Biochemist: Which surface of the target, a phage DNA packaging-like protein from Pseudomonadota, does this 85-residue minibinder cover?

The target sequence is MAALLTLDEAKLHCRIDHDDEDSLLGAMIDAAAASVGDFINAPAPLDDTAPAPVKAAALLLVGDLYANREALVERPLSKNPTFERLLNPYRVYA

The starting binder is SMFLIRKLRRLIDRAKAYVEGYLDPESGEMLMHVVNFFYRELDEAKAIKSPAEKRELLMNMISMAEIILQVIRNAAEGEEAIANN

The predicted pose of the binder on its target:
């Protein structure tokens, strides 16, 4: 079973060329996958069979979390209504 | 509202350019789905008759597009805000 996002994919997206933050980045990947999965009411943990837009949403969340890792932000990507509209077609109960 | 539509279109076009030049082709292909989503949402916003609803949707889209551009560029460059936006 392959993860929704790999550490390598997240590092390429964030353009990280070191291992110093691997544990933090892993936690961000887990948080992003859980957040997207909860929004679409996924019946099982998301994996690499997820539709491309669902994977992309999670990747964008990781990038957002990483960019803001040292500060609270007033308008996080996860609370933007347009981000929800991206995911709406994949909601199980819609 | 024409001003917001033009601003959003420019942001989407820039996001497309970043995604097309993405170092990782697989991630770029995946992110292109988000770009295409933005183009569809922009077309839908143009058809909204309520000026208040149209403005709100366009402003939310602009905010998301600005976040995406900042995230992609910050990860690639290491920070600096882009004055173009």
């Amino acid at each position: 079973m392959a993860a929704l996002l790999t550490l390598d994919e997240a590092k390429l997206h964030c353009r990280i060329d070191h291992d110093d933050e691997d544990s933090l980045l892993g936690a961000m990947i887990d948080a992003a996958a859980a957040s997207v999965g909860d929004f679409i009411n996924a019946p099982a943990p998301l994996d690499d069979t997820a539709p491309a837009p669902v994977k992309a949403a999670a990747l964008l969340l990781v990038g957002d979390l990483y960019a803001n890792r040292e500060a609270l932000v007033e308008r996080p990507l996860s609370k933007n209504p347009t981000f929800e509209r991206l995911l709406n077609p994949y909601r199980v109960y819609a | 509202s024409m001003f917001l539509i033009r601003k959003l279109r420019r942001l989407i076009d820039r996001a497309k350019a970043y995604v097309e030049g993405y170092l990782d082709p697989e991630s770029g292909e995946m992110l292109m789905h988000v770009v295409n989503f933005f183009y569809r949402e922009l077309d839908e916003a143009k058809a909204i008759k309520s000026p208040a609803e149209k403005r709100e949707l366009l402003m939310n889209m602009i905010s998301m597009a600005e976040i995406i551009l900042q995230v992609i560029r910050n990860a690639a460059e290491g920070e600096e805000a882009i004055a173009n936006n």

Structural biologist: A mostly helical one, including target residues Leu12 to Arg15, Ala52 to Asp64 and Leu77 to Leu86. The binder meets it with helices 2 and 3 and a loop. Every structure and effect on binding here is computed, not measured.

Biochemist: What does D24A do?

Structural biologist: It is predicted to diminish binding. Asp24, in the binder's loop, rests against target Leu12. Alanine shortens that side chain and removes its charge, but the variant has no reliable placement to show which matters.

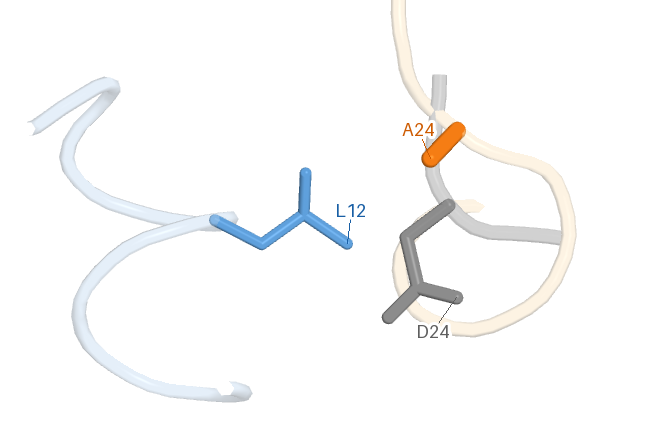
D24A beside target Leu12, with the old side chain gray, the new one orange and target residues blue. The close-ups each come from a single predicted structure, whose polar contacts are dashed; the text follows the consensus of the predictions, so the two can differ.

Biochemist: And F37Y, in helix 2?

Structural biologist: The predicted effect is strongly negative. Binder Phe37 lies against target Thr82, Arg85 and Leu86. The variant's position is uncertain, but an added hydroxyl may be costly to bury there.

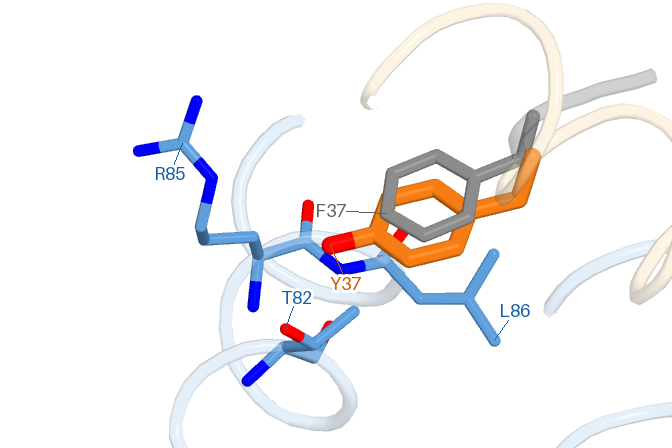
F37Y overlaid on the earlier pose, with target Thr82, Arg85 and Leu86.

Biochemist: What about E41L, a turn along?

Structural biologist: It is predicted to be highly deleterious. Binder Glu41 forms a salt bridge with target Arg85. Leucine cannot pair with that charge, which may be why no convincing complex emerges.

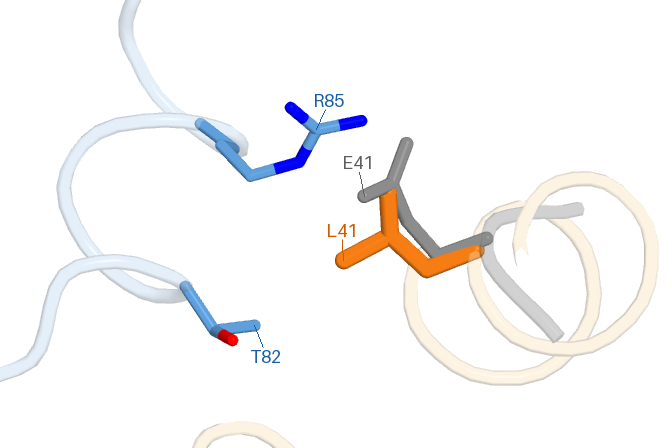
E41L overlaid on the earlier pose, with target Thr82 and Arg85.

Biochemist: How does N60H fare, in helix 3?

Structural biologist: The predicted effect is negative. Binder Asn60 makes a backbone hydrogen bond with target Asn80 and touches Pro81. A histidine ring may not reproduce that geometry, though its own contacts are unresolved.

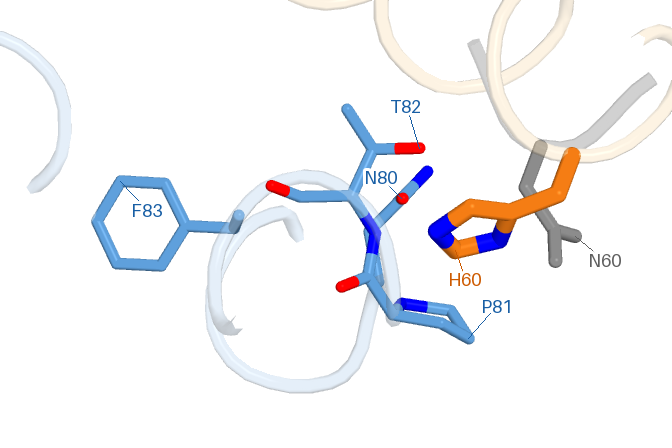
N60H overlaid on the earlier pose, with target Asn80 through Phe83.

Biochemist: And I67V?

Structural biologist: It is predicted to be neutral. Ile67, in binder helix 3, touches target Asp64 and Leu77. The shorter valine keeps only Leu77, suggesting that the Asp64 contact adds little. The starting design remains the parent, on which changes are made.

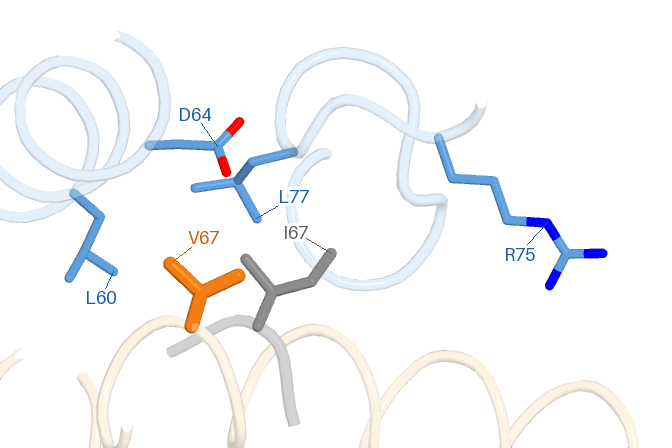
I67V with target Leu60, Asp64, Arg75 and Leu77.

Biochemist: What happens with M61L?

Structural biologist: It is predicted to diminish binding. Met61, in the same binder helix, lies against target Thr82 and shares a backbone hydrogen bond with it. Branched leucine may fit less well than flexible methionine, although the variant cannot be placed reliably.

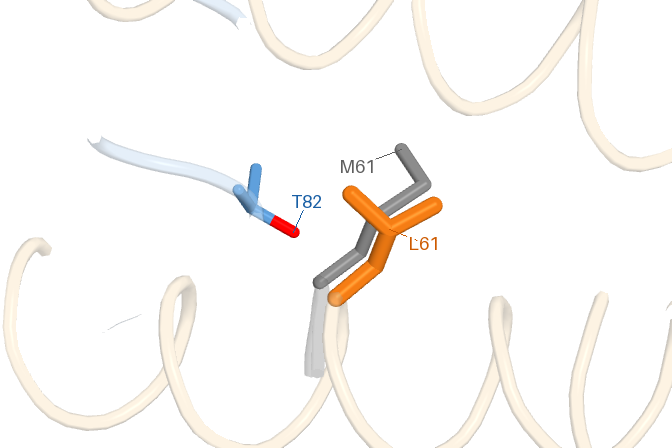
M61L overlaid on the earlier pose, with target Thr82.

Biochemist: What about I68A?

Structural biologist: It is predicted to boost binding greatly, and this variant becomes the parent. Both side chains reach target Leu60 from helix 3. Elsewhere, binder Met30, Glu41 and Met64 gain packing against target Ala52, Arg85 and Leu86, respectively. Binder Asp24 and Leu31 leave target Leu12 and Leu60, and binder Glu26 is no longer near the like charge of target Glu9. The smaller side chain may let the whole binder settle differently.

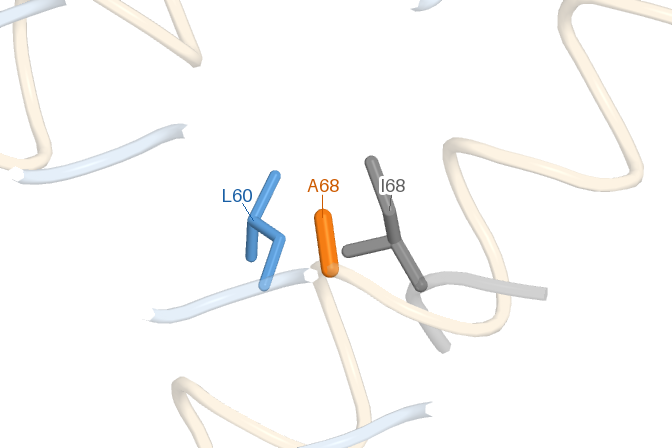
I68A with target Leu60.

Biochemist: And N74M, farther along helix 3?

Structural biologist: It is predicted to be strongly deleterious. The parent's Asn74 hydrogen-bonds to the backbone of target His13 and touches His13, Cys14 and Arg15. Methionine lacks the amide for that bond, a plausible cost, and yields no trustworthy complex.

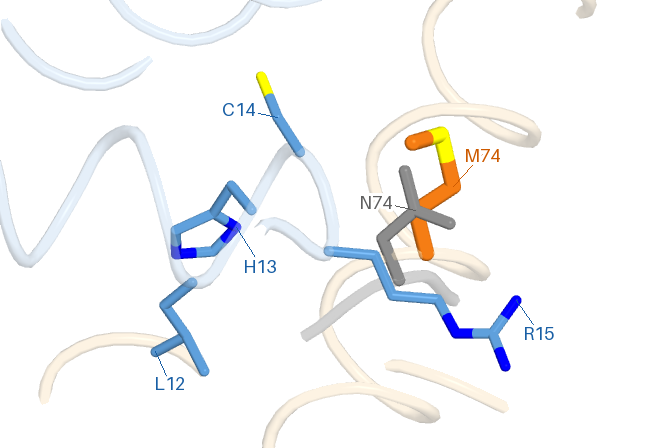
N74M with target Leu12 through Arg15.

Biochemist: What does M61Y do?

Structural biologist: The predicted effect is strongly negative. Binder Met61 still engages target Thr82 in the parent, while the variant's arrangement is uncertain. With the leucine result, this suggests that the site prefers a slender, flexible side chain.

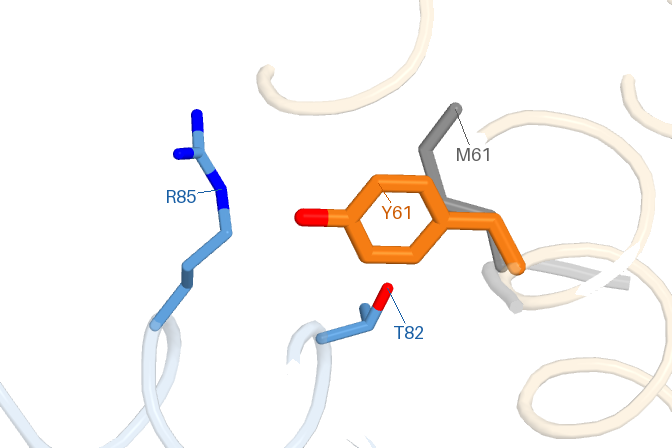
M61Y overlaid on the parent's pose, with target Thr82 and Arg85.

Biochemist: How about A75G?

Structural biologist: It is predicted to be highly beneficial, and joins I68A in the parent. Ala75, in binder helix 3, now sits against target Leu12 and His13, which glycine only grazes, and binder Val71 gains contact with target Leu59. Glycine usually costs helix stability, but losing the methyl may allow a closer fit nearby.

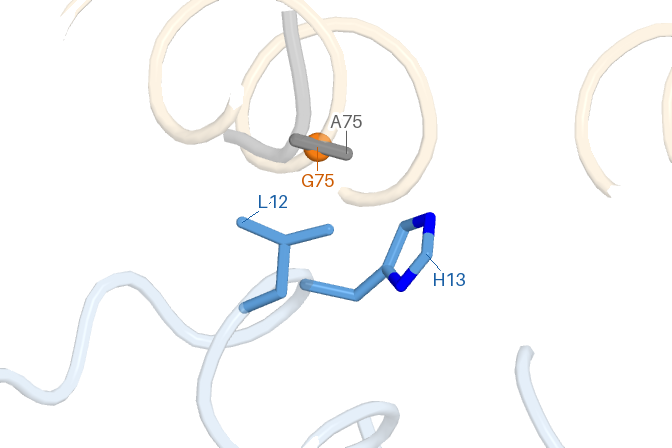
A75G with target Leu12 and His13.

Biochemist: And F37W?

Structural biologist: It is predicted to diminish binding sharply. Binder Phe37 nestles against target Thr82, Arg85 and Leu86, whereas tryptophan gives no dependable placement. Since tyrosine also fares badly, there may be room for a phenyl ring and little more.

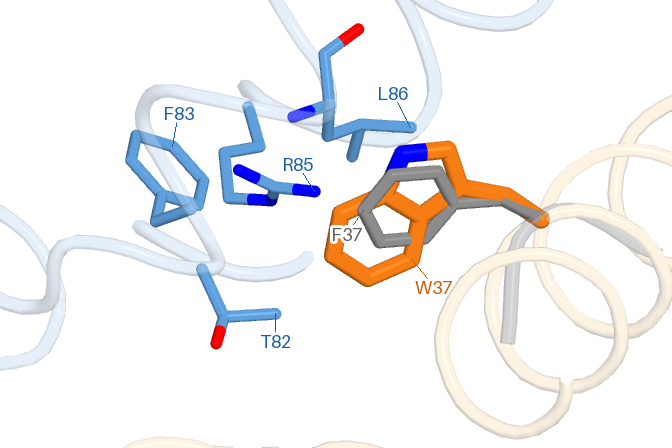
F37W overlaid on the parent's pose, with target Thr82, Phe83, Arg85 and Leu86.

Biochemist: What comes of A68L?

Structural biologist: The predicted effect is negative. Leucine keeps alanine's contact with target Leu60, and binder Val34 and Phe38 gain contacts with target Leu86 and Thr82, so contacts alone do not explain the loss. Alanine outranks both isoleucine and leucine, which suggests that small size matters here.

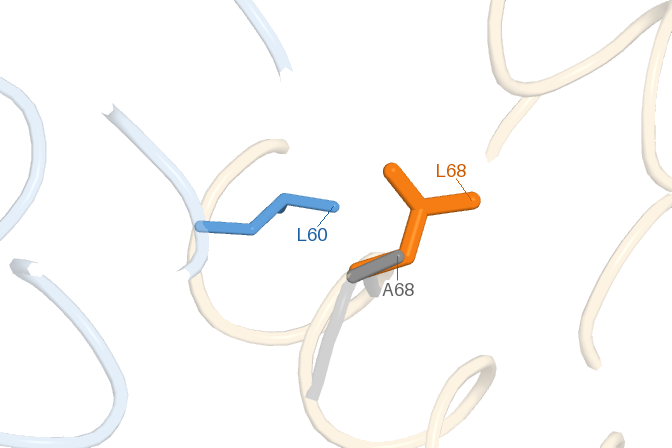
A68L with target Leu60.

Biochemist: What does E41L do in this parent?

Structural biologist: It is again predicted to be highly deleterious. Binder Glu41 now both lies against target Arg85 and pairs with its charge. The variant cannot be positioned with confidence, and hydrophobic bulk seems a poor substitute for the salt bridge.

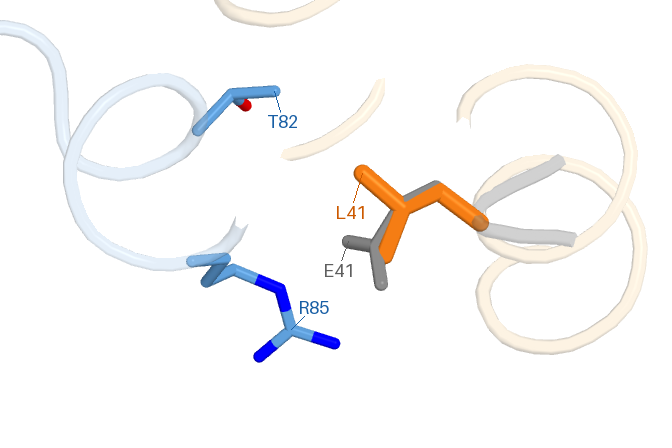
E41L overlaid on the parent's pose, with target Thr82 and Arg85.

Biochemist: And V34Y?

Structural biologist: The predicted effect is strongly negative. Val34, in binder helix 2, only brushes target Ala56 and Leu60. Light contact need not mean spare room: tyrosine may wedge the surfaces apart, though its contacts are unknown.

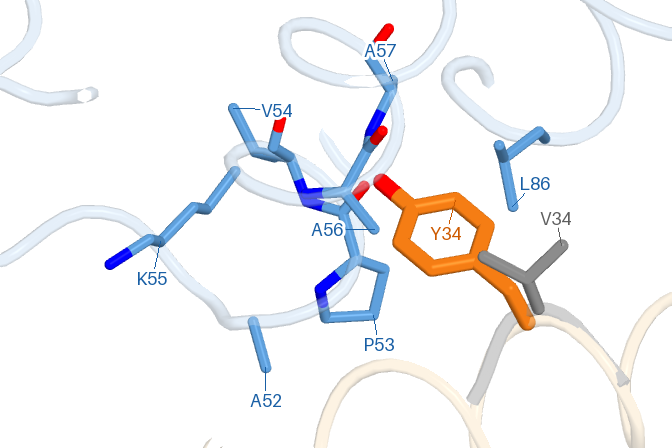
V34Y overlaid on the parent's pose, with target Ala52 through Ala57 and Leu86.

Biochemist: How does L57D fare?

Structural biologist: It is predicted to boost binding and is carried forward. Leu57, in binder helix 3, hardly reaches target Thr82, whereas aspartate forms a salt bridge with target Arg85. Binder Glu44 loses its own bridge to that arginine, so the gain may reflect a better-placed charge partner.

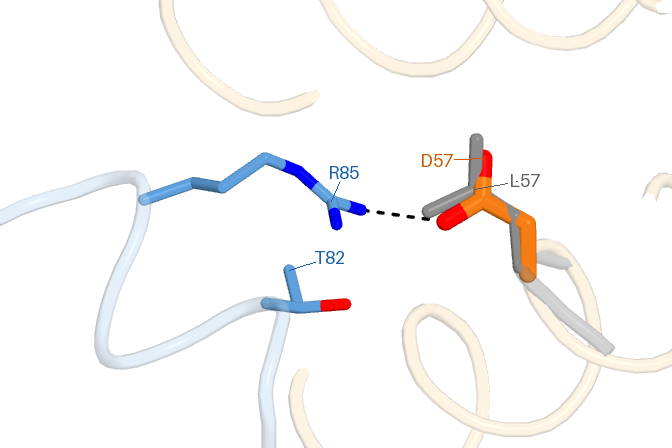
L57D with target Thr82 and Arg85.

Biochemist: What about N74M in this parent?

Structural biologist: It is predicted to be deleterious. Methionine keeps asparagine's packing against target His13 and Arg15 and adds Cys14, but loses the hydrogen bond to the His13 backbone. The extra packing apparently does not repay that loss.

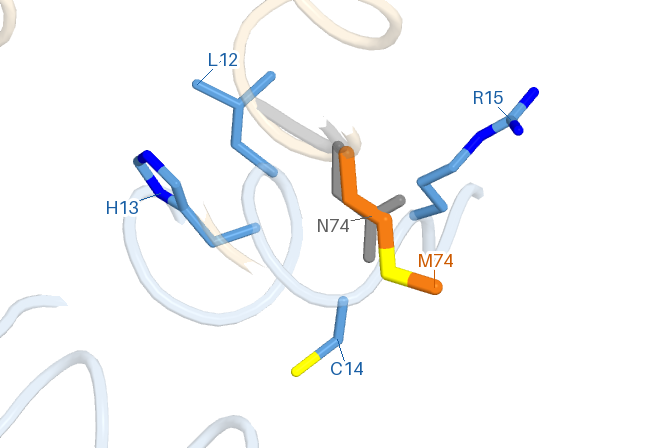
N74M with target Leu12, His13, Cys14 and Arg15.

Biochemist: And N74E?

Structural biologist: It is predicted to diminish binding. Glutamate still touches target His13 and Arg15 and even forms a salt bridge with Arg15. Unlike asparagine, however, it cannot donate a hydrogen bond to the target's backbone, a likely weakness it shares with methionine.

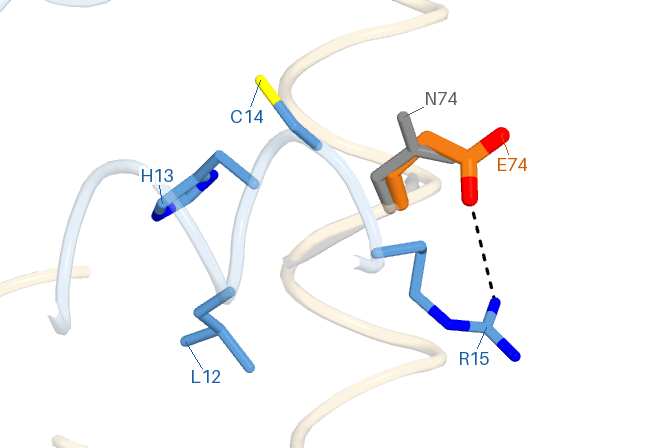
N74E with target Leu12 through Arg15.

Biochemist: What does V71S do?

Structural biologist: The predicted effect is strongly negative. Val71, in binder helix 3, touches target His13, Leu59 and Leu60 and has a backbone hydrogen bond with His13. Serine retains only the His13 packing, probably being too small and polar for the leucines. Binder Tyr22, Glu41 and Met64 also lose packing, and binder Glu26 again approaches target Glu9. New contacts from binder His33 and Val34 to target Ala52 and Leu60 do not appear to compensate.

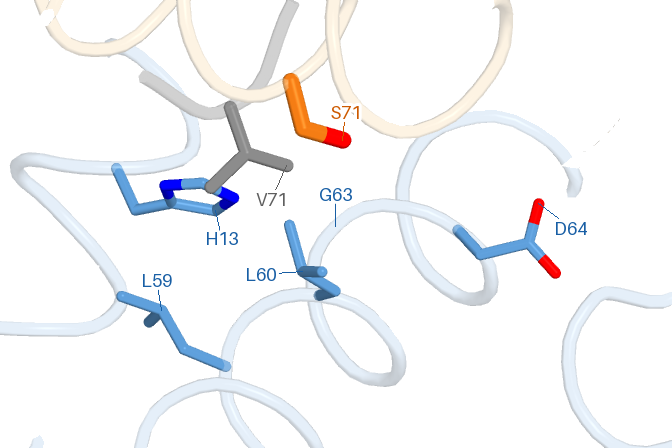
V71S with target His13, Leu59, Leu60, Gly63 and Asp64.

Biochemist: Which design ranks best overall?

Structural biologist: The one carrying I68A, A75G and L57D, which together are predicted to boost binding greatly over the start.

Its sequence is SMFLIRKLRRLIDRAKAYVEGYLDPESGEMLMHVVNFFYRELDEAKAIKSPAEKREDLMNMISMAEIALQVIRNGAEGEEAIANN

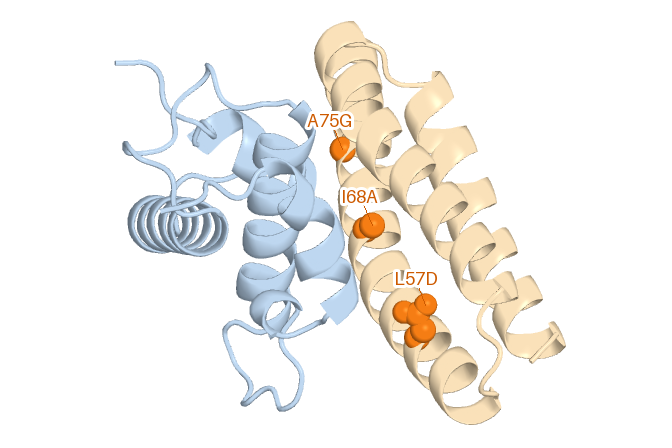
The final complex, with the target pale blue, the binder pale orange and side chains that differ from the start as orange spheres.

Biochemist: So what does this target want from a binder?

Structural biologist: The predictions favor a closely fitted hydrophobic face: binder Phe37 and Met61 around target Thr82, and binder Val71 against target His13, Leu59 and Leu60. Binder Met30 and Met64 add packing, though no variant tests them. Around that face, they favor acidic side chains at binder positions 41 and 57 for target Arg85, and hydrogen-bonding asparagines at binder positions 60 and 74. Small residues suit binder positions 68 and 75, while 67 accepts isoleucine or valine.

They disfavor extra bulk at binder positions 34, 37 and 68, leucine or tyrosine at 61, serine at 71 and alanine at 24. They also weigh against trading the salt bridge at 41 or the hydrogen bond at 74 for a more hydrophobic side chain.